# Mutating a minibinder against a DUF1413 domain-containing protein

The target is a DUF1413 domain-containing protein from Pseudomonadota.

Target sequence: MHPPGKPPADFPGTQTQKTMLDEEDIKTRLLGLEPGEFHFPALYGEGWNRLYIGDKVKIGREFLNAVRKGKFPEVEDTGRKKGGGRVYLKRG

Starting binder sequence: SYLYYLKYALKEFPPNSDNFFDDFYKMVKKELKKQGSKELKELLEMIKIMKKYWEKYEGDLSQYDVVLLAVQIVEYEGGTPKEVLEKIKKTLGV

Structure prediction before any mutation:
Amino acid sequence: MHPPGKPPADFPGTQTQKTMLDEEDIKTRLLGLEPGEFHFPALYGEGWNRLYIGDKVKIGREFLNAVRKGKFPEVEDTGRKKGGGRVYLKRG
Amino acid sequence: SYLYYLKYALKEFPPNSDNFFDDFYKMVKKELKKQGSKELKELLEMIKIMKKYWEKYEGDLSQYDVVLLAVQIVEYEGGTPKEVLEKIKKTLGV
Repeated sequence: MHPPGKPPADFPGTQTQKTMLDEEDIKTRLLGLEPGEFHFPALYGEGWNRLYIGDKVKIGREFLNAVRKGKFPEVEDTGRKKGGGRVYLKRG
Repeated sequence: SYLYYLKYALKEFPPNSDNFFDDFYKMVKKELKKQGSKELKELLEMIKIMKKYWEKYEGDLSQYDVVLLAVQIVEYEGGTPKEVLEKIKKTLGV
């Protein structure tokens, strides 16, 4: 849970801390993920709902860029969205 | 005020629902039929535009997250639906 009273991501005081996607952690989590479609928050895990919206935007973009660069070859960017956001595919 | 309905949607509908905006729209449309209101008509349009922005956004925010952003903007800065939508658009980069 984020601390109470934090302003929305578009305020000057909401500069996100340097939050970098931990690629080794993501690789480990992908090993435990069953093949099939997923949203990034499910891969990220418990802490997703504690992120400020600006941080969700940034770390989600880092993951998308990493997938597109081939950093996670088992993951395909499907280009589709559903209610939970962008849809990725973990290949079997 | 429209803030009331934004907050109500966040409490009423599941955060990861594929139908969050559609269900929110239907709820407000039912309310509009009971008590015709210019404010409710404006809110319906705001929901449609938020959904359009969410559809253009490439990232991982849920439909719920977009409405939560709207609530946070209204609570912190206030504003009309149009003003809040402009800030949402900027935040999402759409």

All structures and effects on binding described here are computed predictions, not laboratory measurements.

## Y76→R

Binder Y76, in helix 4, rests against target P7, P8 and F11. Does Y76→R cost us anything in binding?

No, predicted binding holds. Arginine finds no lasting contact, which suggests that this ring's packing is dispensable. The starting design is kept.

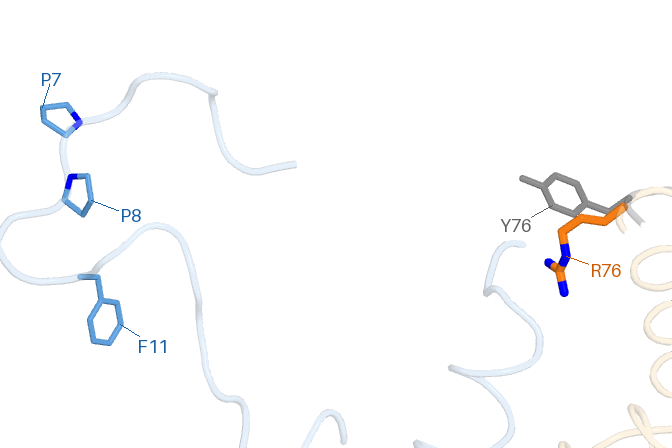
Y76→R near target P7, P8 and F11, with the old side chain gray, the new one orange and target residues blue. Only one of the repeated predictions is pictured each time, with dashes for its possible hydrogen bonds; the discussion ignores those that don't recur across predictions.

## D60→Y/S62→N

In the binder loop between helices 3 and 4, D60 touches target F40 and W48, and S62 touches target G84. What should we expect from D60→Y/S62→N?

Binding is likely impaired. The variant has no reliable bound position. Larger side chains may crowd the loop, but neither mutation can be blamed alone.

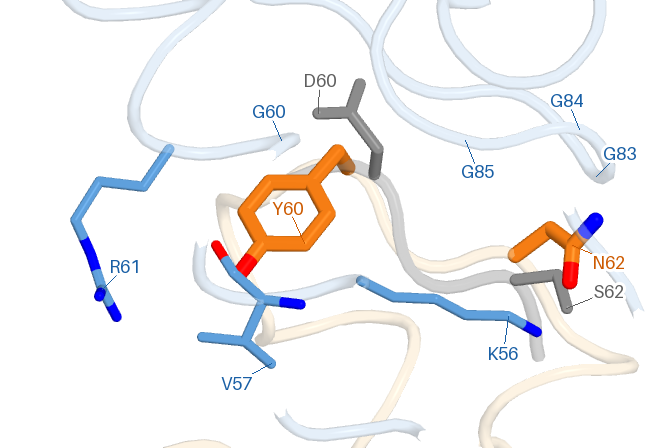
D60→Y/S62→N with target K56, V57, G60, R61 and G83 to G85.

## D65→A/L68→K

In binder helix 4, D65 forms a salt bridge with target K56, and L68 lies against target I53. What's the verdict on D65→A/L68→K?

Neutral: predicted binding is about unchanged, and the pair is not kept. Alanine only grazes target I53, lysine has no steady partner, and binder L61 leaves I53. New packing of binder D60 on target P41 may partly compensate.

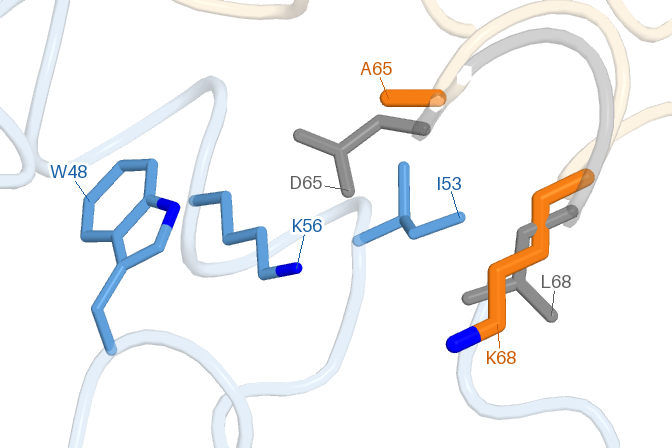
D65→A/L68→K with target W48, I53 and K56.

## G59→Q

Binder loop residue G59 shares a backbone hydrogen bond with target R86. How does G59→Q affect the bound state?

The modelled bound state is destabilised. Glutamine keeps the bond and adds packing on target G60 and R61, so the contacts do not explain the loss. The loop may need a backbone shape that glycine adopts more easily.

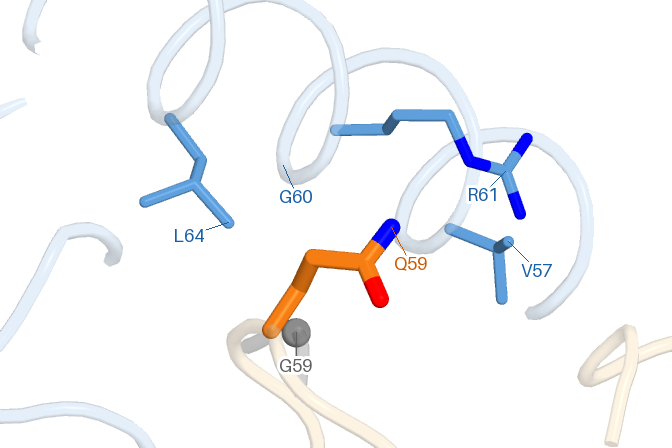
G59→Q with target V57, G60, R61 and L64.

## S17→N/D18→G

In an earlier binder loop, S17 brushes target G83 and D18 hydrogen-bonds to that glycine's backbone. Does S17→N/D18→G leave binding better or worse?

Worse, by prediction. The hydrogen bond disappears and binder S62 leaves target G84, although binder Q72 reaches target F11. Losing aspartate is a plausible cause, but the pair does not isolate it.

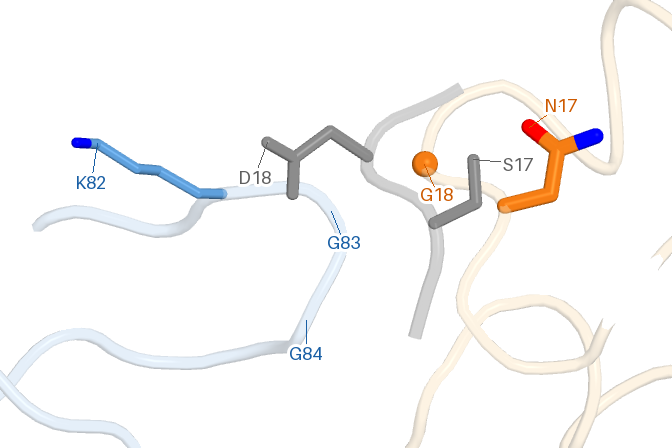
S17→N/D18→G with target K82, G83 and G84.

## G59→W

Binder G59 holds target R86 through its backbone. Does G59→W cost us anything?

Yes, a great deal of predicted binding is lost, and no dependable pose emerges. Together with the glutamine result, this suggests that the loop tolerates a side chain here poorly, especially a bulky one.

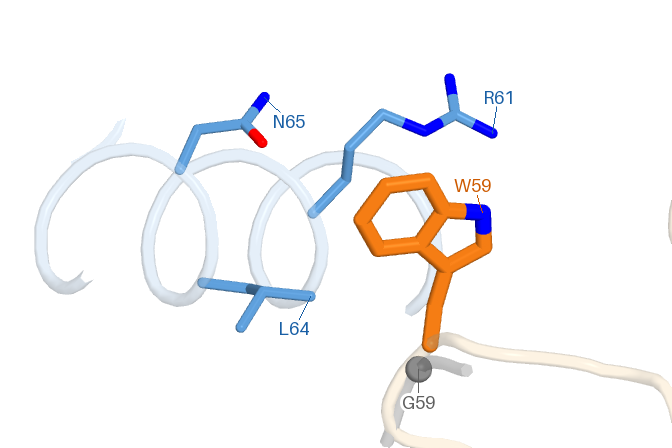
G59→W with target R61, L64 and N65.

## W54→L/Y57→I

Binder W54, in helix 3, lies along target K81 to G83. Both it and binder loop residue Y57 hydrogen-bond to target K81 through their backbones. What is the expected outcome of W54→L/Y57→I?

Binding is likely impaired, and the binder's placement becomes uncertain. Leucine may be too small to replace tryptophan's broad ring, though isoleucine could also disturb the loop.

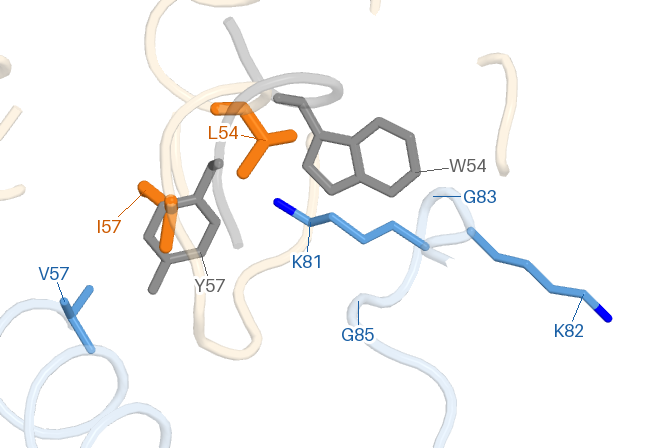
W54→L/Y57→I with target V57, K81 to G83 and G85.

## I49→V/Y57→K

Binder I49, in helix 3, has no lasting target contact, while the backbone of binder Y57 bonds to target K81. What's the verdict on I49→V/Y57→K?

Favourable: predicted binding improves, and this becomes the best design so far. Valine stays off the target, lysine keeps the backbone bond, and the pose shifts. Hydrogen bonds form from binder D18 to the target G84 backbone and from the binder E55 backbone to target K81, while binder D60 meets target G60.

Binder E58 loses its backbone bond to target R86, and binder Y76 leaves target P8. The gain may come from the new seating, and neither mutation can take sole credit.

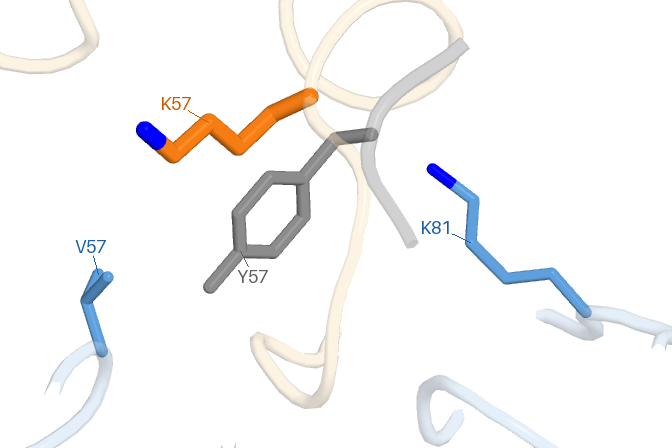
Y57→K with target V57 and K81.

## D65→E

Binder D65 now lies against target W48 and K56, with a hydrogen bond to the first and a salt bridge to the second. How would you characterise the impact of D65→E?

The modelled bound state is strongly destabilised. Glutamate keeps both polar links but loses the W48 packing, and the contacts just gained by binder D18, E55 and D60 vanish. Binder K57 also nears the like-charged target R61. Since alanine was tolerated in an earlier pair, the trouble may be extra length straining the fit.

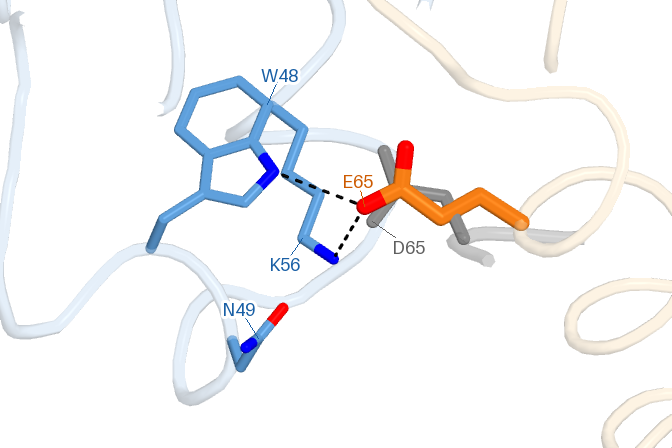
D65→E with target W48, N49 and K56.

## Y53→A

Binder Y53, in helix 3, makes no persistent target contact. Is Y53→A better or worse than the best design so far?

Far worse in the prediction, with no trustworthy pose. Target contacts do not explain this. In this sequence, the ring may help position the binder's own interface residues.

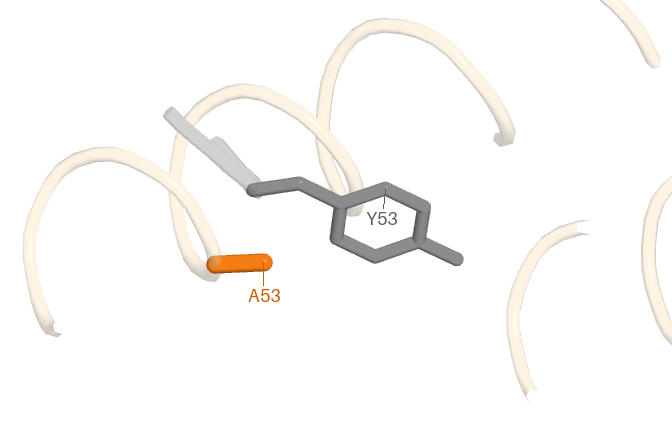
Y53→A, with no target residue close enough to draw.

## Q63→P

Binder Q63, in helix 4, sits against target G83, and their backbones share a hydrogen bond. Does Q63→P cost us any binding?

Yes, the predicted loss is large. Proline still touches G83, but the bond goes, the pose shifts, and binder D18, E55 and D60 lose their recently gained contacts. Binder K57 again nears target R61. Proline's rigid ring and missing amide hydrogen could contribute, as could the loss of glutamine's side chain.

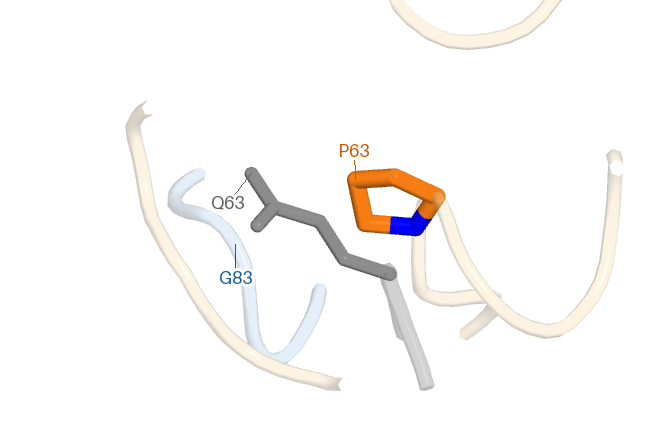
Q63→P with target G83.

## W54→Y/E77→L

Binder W54 covers target K81 to G83, while binder E77, in helix 4, has no steady target partner. What should we expect from W54→Y/E77→L?

Binding is likely much impaired. Tyrosine retains the target K81 contacts and bonds to the K82 backbone, but stops packing against K82 and G83. Leucine reaches target F11. Binder E55 and D65 lose hydrogen bonds, and binder K57 approaches target R61. Reduced ring coverage is a plausible cause, though it is not isolated.

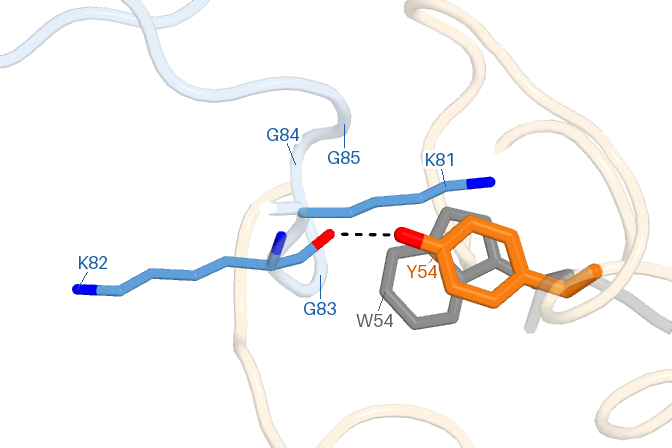
W54→Y with target K81 to G85.

## W54→S/D65→L

Binder W54 holds target K81 to G83, and binder D65 holds target W48 and K56. What's the verdict on W54→S/D65→L?

Unfavourable, with far weaker predicted binding and no settled pose. Serine lacks the broad ring and leucine lacks the charge, so two attachment points may weaken together.

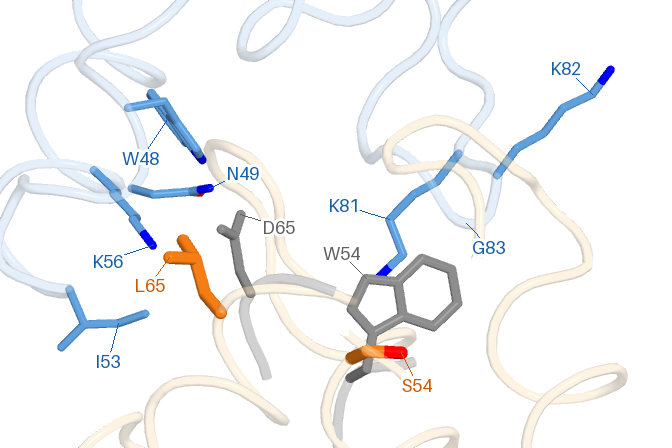
W54→S/D65→L laid onto the earlier design's pose, with target W48, N49, I53, K56 and K81 to G83.

## Q63→A

Binder Q63 meets target G83 through both packing and a backbone bond. What does Q63→A do to the bound state?

It is predicted to destabilise it greatly. Alanine only skims G83, the backbone bond is lost, and the pose shifts, costing binder D18, E55 and D65 hydrogen bonds. Alanine has the amide hydrogen that proline lacks, so the two results suggest that glutamine's side chain helps hold the backbone in place.

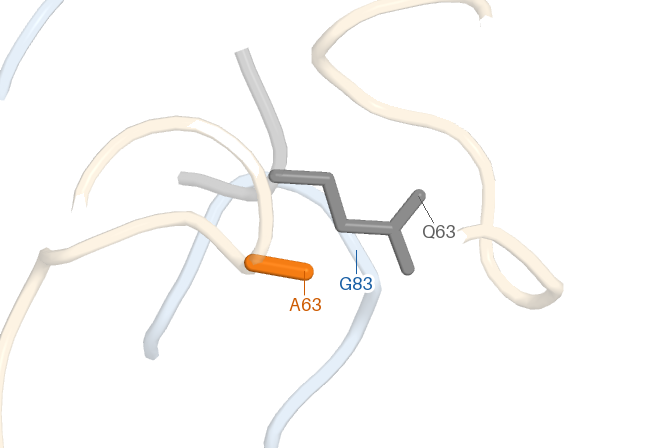
Q63→A with target G83.

## Y64→Q

Binder Y64, in helix 4, makes only glancing contact with target N49. Does Y64→Q leave binding better or worse?

Much worse, as modelled. Glutamine has no stable target contact, binder D18 and E55 lose contacts along target K81 to G84, and binder K57 nears target R61. So light a touch hardly explains the loss, and the ring may instead brace the binder's own structure.

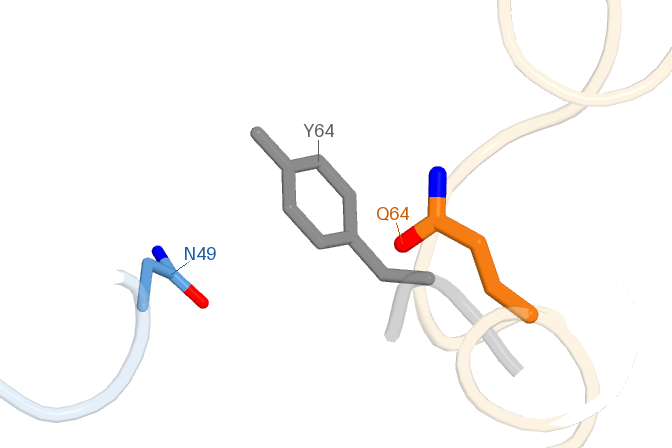
Y64→Q with target N49.

## S62→T/L68→Q

Binder loop residue S62 touches target G84, and binder L68 now rests on target N49. Does S62→T/L68→Q cost us anything?

No, it gains predicted binding, and both mutations are carried forward. Threonine touches target P41 as well as G84, and glutamine hydrogen-bonds to target K56. Binder D18 adds a backbone bond with target G83, and binder L69 meets target I53. The extra methyl group and the new amide may both help, but their shares are unknown.

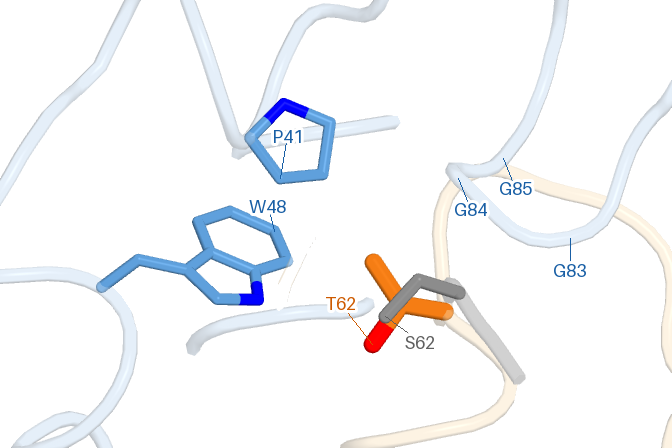
S62→T with target P41, W48 and G83 to G85.

## Y53→A

Binder Y53 still has no lasting target contact in the design carrying T62 and Q68. What is the expected outcome of Y53→A here?

Binding is likely improved, and the mutation is kept. Alanine also stays off the target, so contacts do not explain the gain. The same mutation was strongly unfavourable before S62→T/L68→Q, which suggests that this pair changes what the binder needs at position 53.

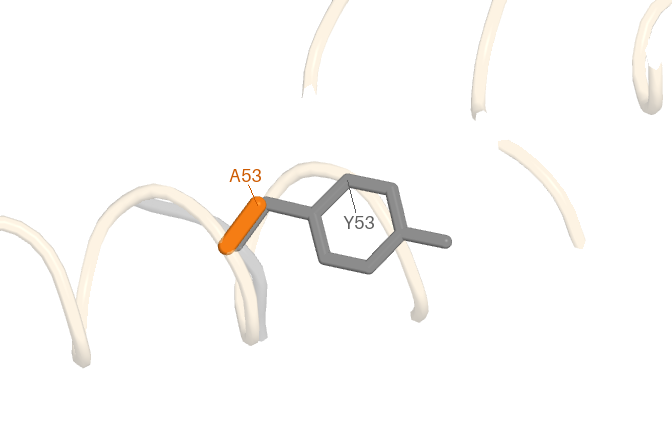
Y53→A, with no target residue near enough to be shown.

## I49→V/Y53→A/Y57→K/S62→T/L68→Q

The best design overall carries these five mutations. It is predicted to bind far better than the start, with a confidently modelled interface.

Final sequence: SYLYYLKYALKEFPPNSDNFFDDFYKMVKKELKKQGSKELKELLEMIKVMKKAWEKKEGDLTQYDVVQLAVQIVEYEGGTPKEVLEKIKKTLGV

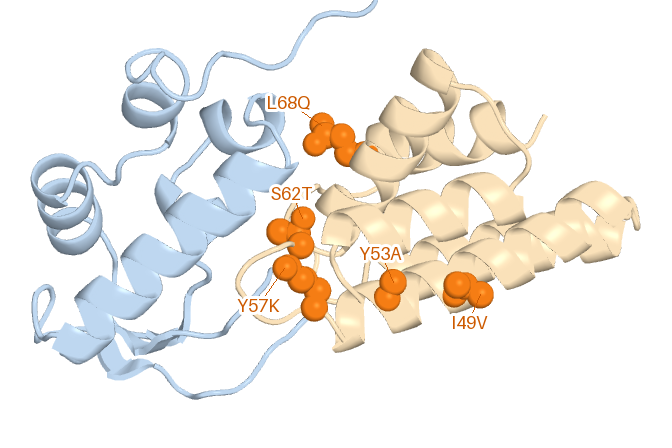
The final complex, with the target pale blue, the binder pale orange and side chains that differ from the start as orange spheres.

## What this target wants from a binder

The predictions favour a close fit to the target's K81 to G84 loop, whose glycines leave backbone accessible. Binder D18 supplies a short hydrogen-bonding side chain, W54 a broad ring, and Q63 packing and a backbone bond. The backbones of binder W54, E55 and K57 hold target K81.

On the target's helical surface, they favour a short acid at binder position 65, facing target W48 and K56. Threonine at 62 and glutamine at 68 do well as a pair. Binder L61, never mutated, provides hydrophobic packing against target I53, K56 and V57.

They also favour keeping binder G59 and Y64, while the ring at 76 appears optional and alanine at 53 helps only with T62 and Q68 present. They argue against replacing binder Q63, lengthening D65 or, on the evidence of paired mutations, shrinking W54 or D18. Poses that bring binder K57 close to target R61 recur among variants with far weaker predicted binding and are best avoided.